# Side-chain replacements in a minibinder against ribosome-recycling factor

An aspartate near the amino terminus of the target, bacterial ribosome-recycling factor, stood out in a site rich in aromatic and aliphatic residues: it formed hydrogen bonds with the backbone of three consecutive residues in a 64-residue minibinder. All structures and outcomes below were computed, and none was confirmed by experiment.

Target sequence: MINITPNTYSDDFQKAIAPEMQKHIQHFQKELTAIRTGRASSSLVEDLLIECYGSKMKLKEVASIATPEARLIVIQPWDKSILGDVEKGILTSELGLTPVNNGELIRIQLPMMSTERRDELIKLLNKKLEECKAHIRNARKDFQNSVRDAEKKKAISEDFAKSLLDILQKETDKFIAEAEKNSSKKEQDIKG

Starting binder: SLIREFFRLIRLIAGVDPRVDRRRFERLRRQIRRVIRRIERAGMRRLARRFARVLRDVARKLLQ

Here is the predicted structure of the unmutated complex.
Amino acid sequence: MINITPNTYSDDFQKAIAPEMQKHIQHFQKELTAIRTGRASSSLVEDLLIECYGSKMKLKEVASIATPEARLIVIQPWDKSILGDVEKGILTSELGLTPVNNGELIRIQLPMMSTERRDELIKLLNKKLEECKAHIRNARKDFQNSVRDAEKKKAISEDFAKSLLDILQKETDKFIAEAEKNSSKKEQDIKG
Amino acid sequence: SLIREFFRLIRLIAGVDPRVDRRRFERLRRQIRRVIRRIERAGMRRLARRFARVLRDVARKLLQ
Repeated sequence: MINITPNTYSDDFQKAIAPEMQKHIQHFQKELTAIRTGRASSSLVEDLLIECYGSKMKLKEVASIATPEARLIVIQPWDKSILGDVEKGILTSELGLTPVNNGELIRIQLPMMSTERRDELIKLLNKKLEECKAHIRNARKDFQNSVRDAEKKKAISEDFAKSLLDILQKETDKFIAEAEKNSSKKEQDIKG
Repeated sequence: SLIREFFRLIRLIAGVDPRVDRRRFERLRRQIRRVIRRIERAGMRRLARRFARVLRDVARKLLQ
């Protein structure tokens, strides 16, 4: 483009078209939360009652809880003397978790999802991603047709139409990339 | 979408001859002004000014 005048409406136009694309991202994000992966979270154990110090205390009150890997919970009591108490509390909790006590901390390894189930979820994820991308591209097509029809009627200049279509494509590419980023993050969670 | 409504109306007014149907021309002009005002009230003042310039230019051509 050889136009030396700054394009002052670009941010506004992006703002005007973004909601029609953002709603498809929001729908896709909702679909992703429905895909359960069995990922490690402190919420799995943090409220567990541990018999220590002659009392019953919540695990989060007596230990730090971390999830350094997707299927690993690491529990480090503030006081090493209760490691055995914590281990026992987890074993007797009926959560089906297998704590490993190394004398400094407790590790809980969560089981991996089967290869068959993992592949099934990745296939579903990719299907939902392609549907989201198609919806975003359809929104672009609707705006593009509106701009081009006005240009054909000479209601707007060729230069203005090109400017708007360039902005529209850039915004579309941004939302496509966001969908792909969300999908990639979820795929990593599935693969563990 | 206010954007698609603006372009729908601007396309329609561009096909009106004000010497033949002045009432329709003025009606569409008012409708377009309302859409531009809605864009402005939504916080998109620079786009609203650009669209106002489009309407002015179209109307000027048609009234020549």

That aspartate, Asp12, lay against the start of the binder's third helix, while the binder's first helix ran along target residues from Asp142 to Ile156. Each round tested one binder replacement against the current lead, initially the starting design.

## 1. Leu47Pro

The Leu47Pro mutant was predicted to bind less avidly than the starting design and was set aside. Leu47, early in the third helix, had rested against the target's Tyr9, Asp12 and Phe13 and made a backbone hydrogen bond to Asp12. Proline, which lacks an amide hydrogen, kept none of these contacts, and the binder shifted position.

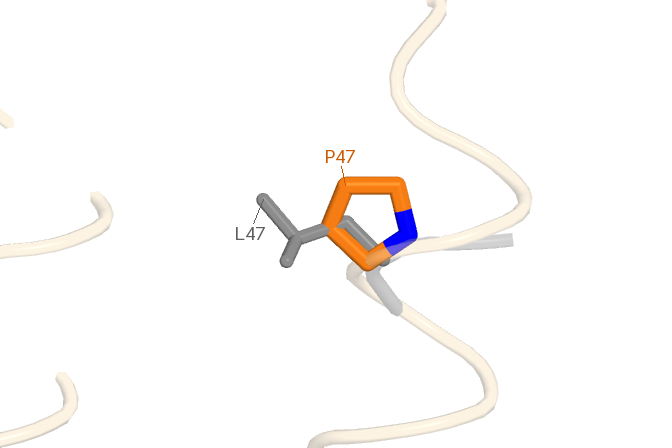
Leu47Pro, with the old binder overlaid on the new pose, the old side chain gray and the new one orange; target residues, blue elsewhere, are too distant to appear. Each close-up shows one of several predicted models, with close polar atoms joined by dashes; only those that persist from model to model count as bonds in the text.

## 2. Ile3Trp

The Ile3Trp variant's modelled grip was far looser, and it was rejected. Ile3, in the first helix, had nestled among the target's Phe13, Ala16 and Phe143. With tryptophan the binder could not be placed reliably, suggesting that this nonpolar recess had no room for an indole.

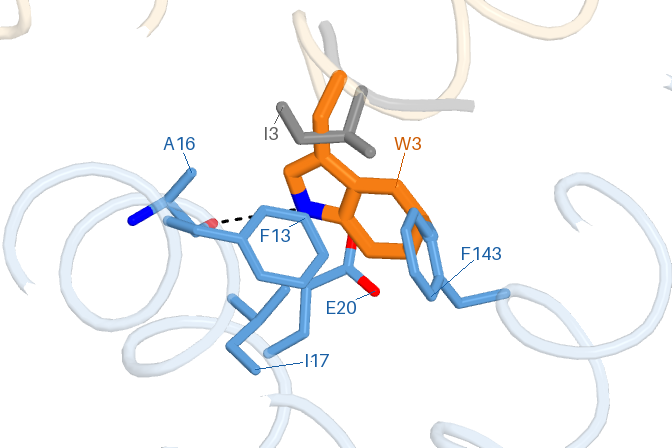
Ile3Trp beside target Phe13, Ala16, Ile17, Glu20 and Phe143.

## 3. Ile10Phe

Introducing Ile10Phe sharply lowered predicted binding, so isoleucine stayed. This first-helix residue had leaned on the target's Ala155, whereas the variant had no dependable binding arrangement. A rigid ring may have fitted poorly against that loop.

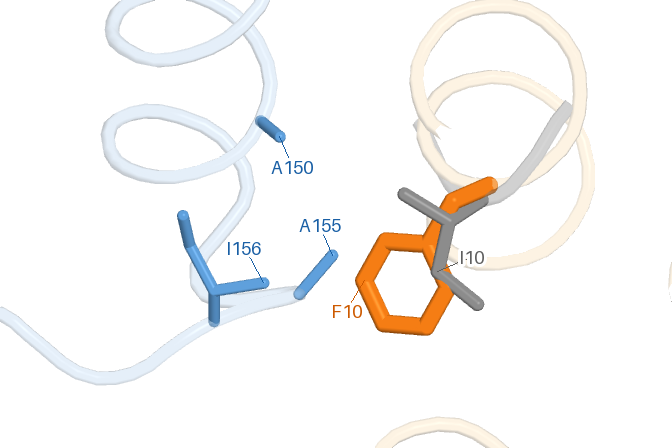
Ile10Phe, overlaid on the earlier pose, with target Ala150, Ala155 and Ile156.

## 4. Ile10Leu

The Ile10Leu mutant was expected to bind far less avidly than the current lead and was also discarded. The contact with target Ala155 again gave way to an uncertain complex. Because leucine matches isoleucine in size, the two results together implied that the position depended on isoleucine's β-branched shape.

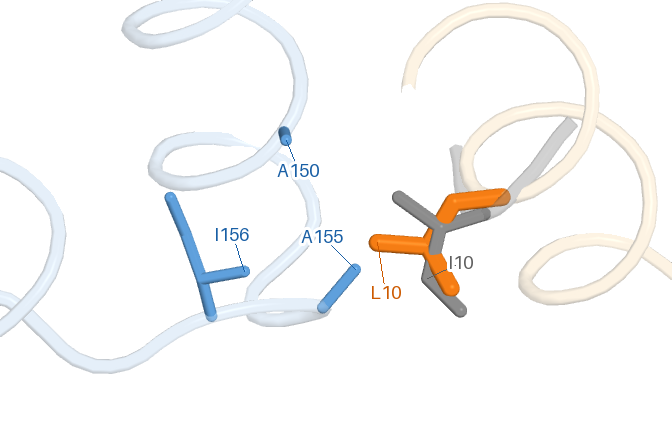
Ile10Leu near target Ala150, Ala155 and Ile156.

## 5. Ile13Leu

The Ile13Leu variant's computed grip was tighter, and it became the current lead. Neither side chain at this first-helix position touched the target consistently, so contacts did not explain the gain. Leucine's greater helix propensity may have steadied the binder.

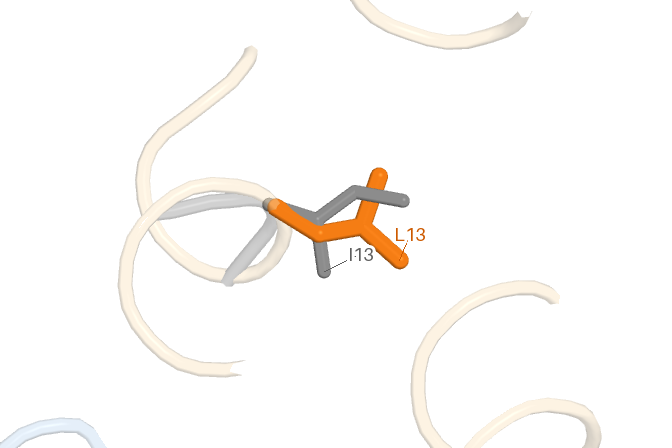
Ile13Leu, with no target residue near enough to be drawn.

## 6. Phe6His

Introducing Phe6His lowered predicted binding, and the replacement was dropped. Neither residue made lasting contact with the target, yet the binder settled differently. The effect was probably indirect, perhaps because a polar ring supported the first helix less well within the fold.

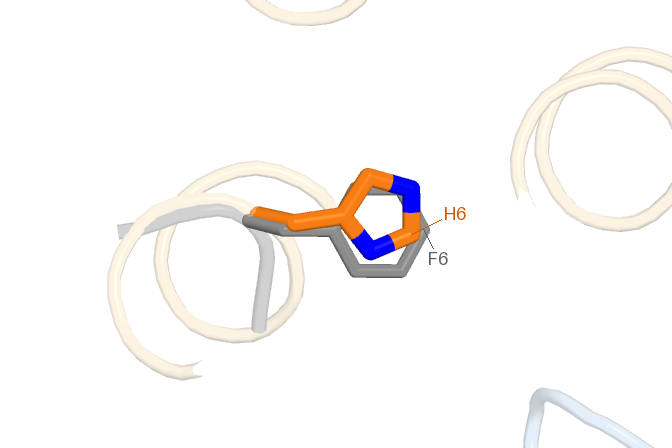
Phe6His, with the old binder overlaid on the new pose and no target residue in range.

## 7. Arg45Pro

The Arg45Pro mutant was predicted to bind more avidly and took over as the current lead, retaining Leu13. Arg45 had made a backbone hydrogen bond to target Asp12. Proline only grazed that residue, but the backbone of binder Gly43 gained a hydrogen bond to target Lys15. Proline is well suited to the first position of a helix and may have ordered the preceding loop.

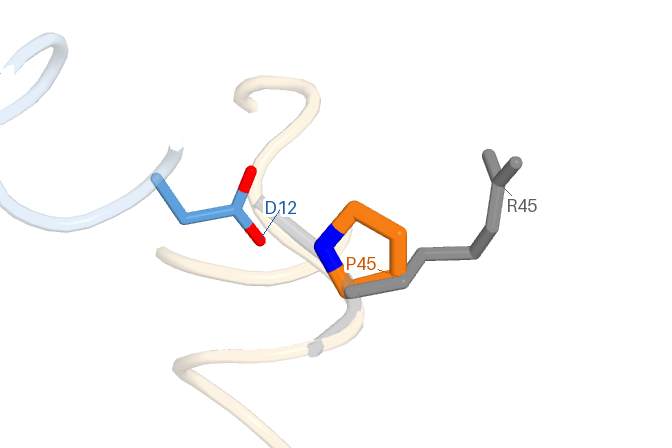
Arg45Pro next to target Asp12.

## 8. Leu47Lys

The Leu47Lys variant's predicted grip was much looser, and leucine was kept. Its contacts with target Tyr9, Asp12 and Phe13 gave way to a poorly defined complex. Lysine can still donate a backbone hydrogen bond, so the likelier difficulty was a charge placed against two aromatic rings.

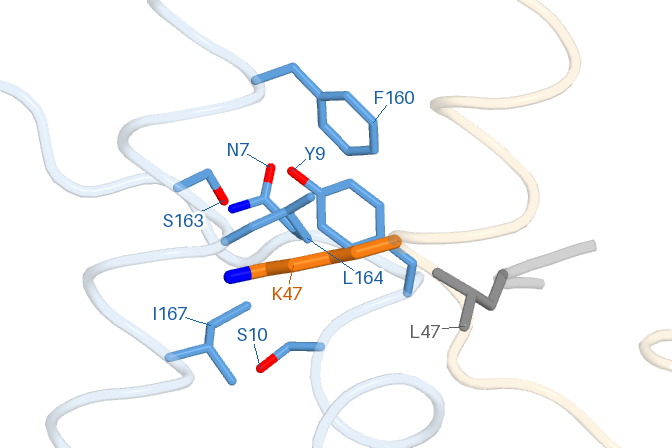
Leu47Lys, overlaid on the earlier pose, with target residues including Tyr9, Phe160, Leu164 and Ile167.

## 9. Phe7Tyr

Introducing Phe7Tyr greatly lowered modelled binding, and it was not adopted. Phe7, in the first helix, had lain among the target's Ser146, Val147, Ala150, Ile156 and Leu164. The variant moved to another surface, where tyrosine hydrogen-bonded to target Tyr53 and also touched Glu61, Val62 and Trp78. The original, mostly nonpolar pocket apparently could not accommodate the added hydroxyl.

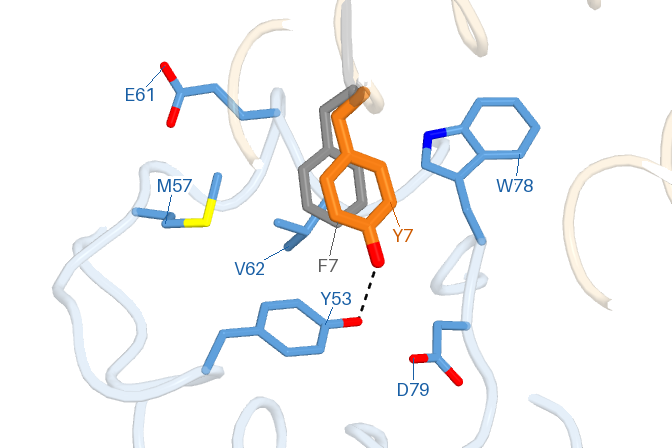
Phe7Tyr, with the old binder overlaid on the new pose, among target residues including Tyr53, Glu61, Val62 and Trp78.

## 10. Leu47Arg

The Leu47Arg mutant was expected to bind far less avidly than the current lead and was rejected. As with lysine, no credible arrangement emerged. Any attraction to target Asp12 seemingly failed to repay the loss of leucine's nonpolar fit against Tyr9 and Phe13.

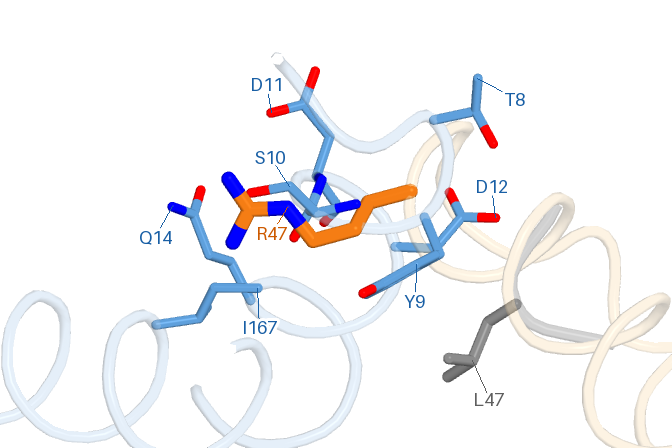
Leu47Arg, overlaid on the earlier pose, with target residues including Tyr9, Asp11 and Asp12.

## 11. Arg4His

The Arg4His variant's computed grip was tighter, and it became the current lead, carrying Leu13 and Pro45 forward. In the preceding lead, this first-helix arginine had touched target Asp142 and Phe143 and formed a salt bridge with the former. Histidine kept only Phe143, and binder Ser1 lost its own contact with that residue. These losses did not explain the gain, although a compact ring may have suited the phenylalanine better.

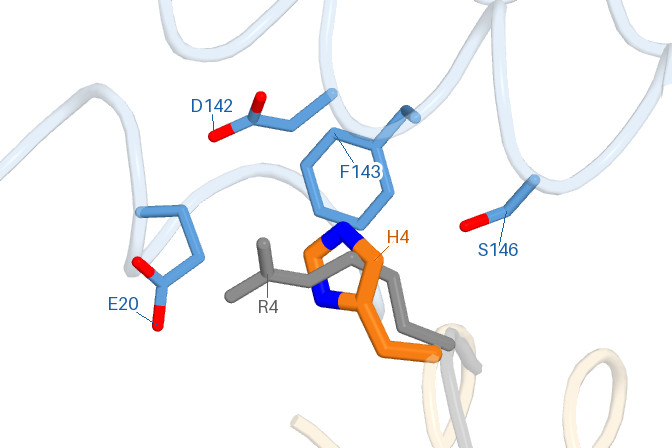
Arg4His with target Glu20, Asp142, Phe143 and Ser146.

## 12. Phe51Tyr

Introducing Phe51Tyr sharply lowered predicted binding, so phenylalanine remained. Phe51, in the third helix, had met the target's Phe160, but the variant's placement was unreliable. Burying a hydroxyl without a hydrogen-bond partner was a plausible cause.

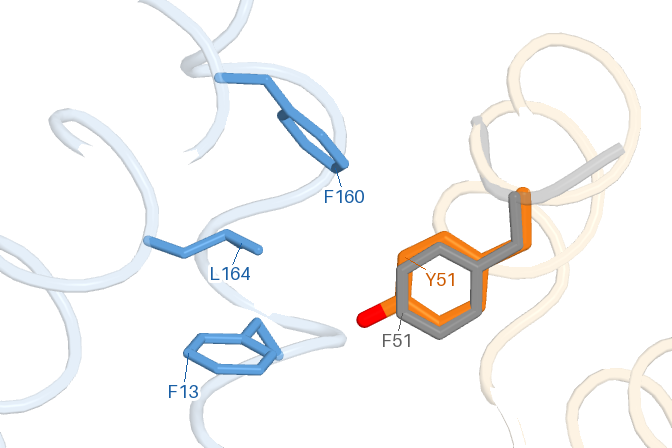
Phe51Tyr, overlaid on the earlier pose, with target Phe13, Phe160 and Leu164.

## 13. Gly43Gln

The Gly43Gln mutant was predicted to bind far less avidly and was discarded. Gly43, in the loop before the third helix, only brushed target Asp12 and Lys15 in the current lead, yet glutamine left the complex unresolved. The turn may have required backbone angles that only glycine adopts easily.

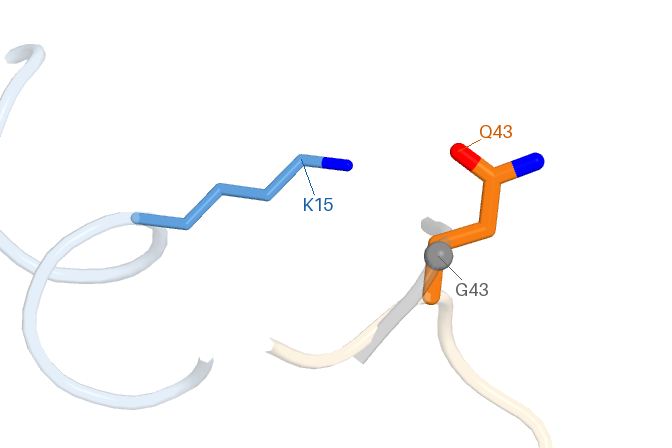
Gly43Gln, overlaid on the earlier pose, near target Lys15.

## 14. Arg53Glu

The Arg53Glu variant's modelled grip was about the same as before, and the current lead was unchanged. Neither residue at this third-helix position engaged the target persistently, which probably explained why a charge reversal was tolerated.

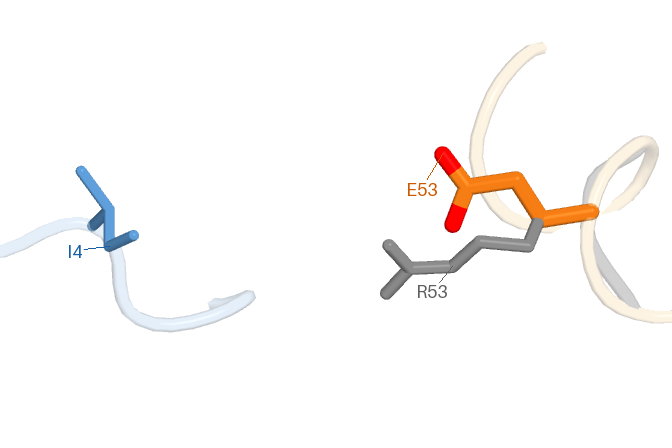
Arg53Glu with target Ile4.

## 15. Gly43Tyr

Introducing Gly43Tyr greatly lowered predicted binding, and glycine was retained. Its light contacts with target Asp12 and Lys15 again gave way to an indeterminate complex. Similar results with two quite different side chains supported a need for glycine's flexibility or small size.

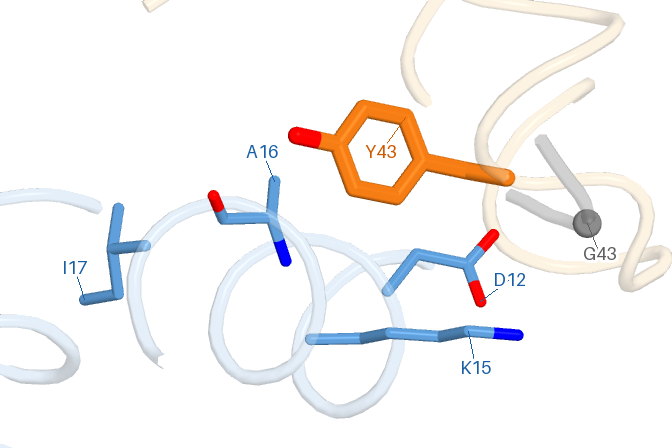
Gly43Tyr beside target Asp12, Lys15, Ala16 and Ile17.

## 16. Arg50Gln

The Arg50Gln mutant was expected to bind about as well as the current lead and was not carried forward. Both side chains reached from the third helix to target Tyr9 and Phe160, suggesting that contact with these rings did not require a positive charge.

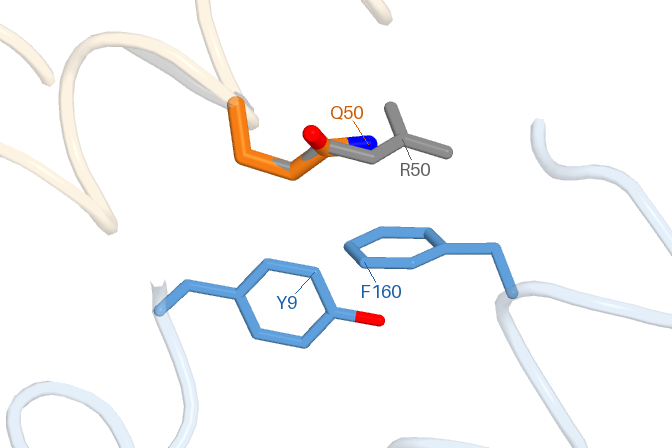
Arg50Gln against target Tyr9 and Phe160.

## 17. Phe7Leu

The Phe7Leu variant's predicted grip was essentially unchanged, and the current lead kept phenylalanine. Leucine held target Ser146 and Val147 but lost Ala150, Ile156 and Leu164, while binder Arg11 gained contact with Ala150. Taken with the tyrosine result, this suggested that the pocket tolerated incomplete nonpolar filling better than an extra hydroxyl.

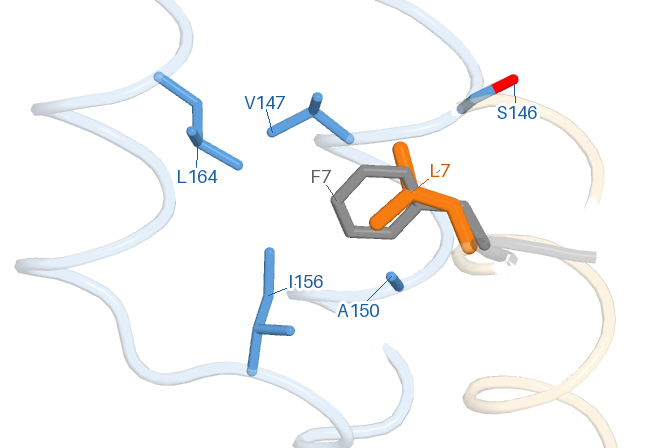
Phe7Leu with target Ser146, Val147, Ala150, Ile156 and Leu164.

## The resulting design

The best design, Arg4His/Ile13Leu/Arg45Pro, was predicted to bind far better than the starting binder, with a confidently modelled interface.

Final binder: SLIHEFFRLIRLLAGVDPRVDRRRFERLRRQIRRVIRRIERAGMPRLARRFARVLRDVARKLLQ

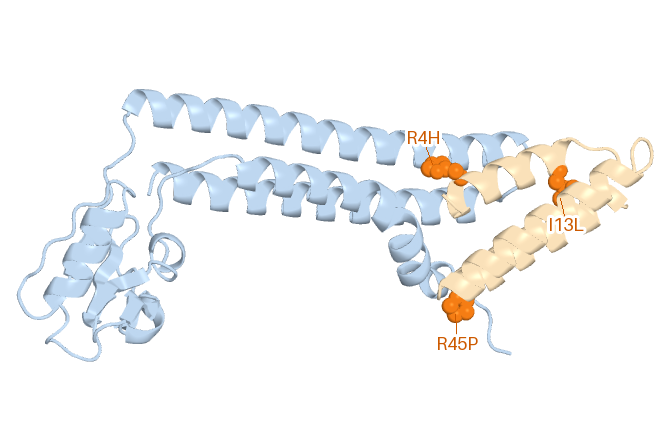
The final complex, with the target pale blue, the binder pale orange and the side chains that differ from the start as orange spheres.

## What the target favored

The predictions favored a nonpolar centre. It comprised binder Ile3 against target Phe13, Ala16 and Phe143, Ile10 against Ala155, Leu47 against Tyr9 and Phe13, Phe51 against Phe160, and phenylalanine or leucine at position 7 against Ser146 and Val147. Binder Ala14, Met44, Val54 and Val58 extended this surface but were not varied.

Target Asp12 made backbone hydrogen bonds with binder Arg46 and Leu47, plus a salt bridge with Arg46 in the final model. Around that anchor, the predictions favored glycine at binder position 43 and proline at 45. They also preferred histidine at 4 and leucine at 13, while position 50 accepted glutamine and position 53 accepted glutamate.

The replacements to avoid, on these predictions, were tryptophan at binder position 3, histidine at 6, tyrosine at 7 or 51, leucine or phenylalanine at 10, glutamine or tyrosine at 43, and proline or a positive charge at 47.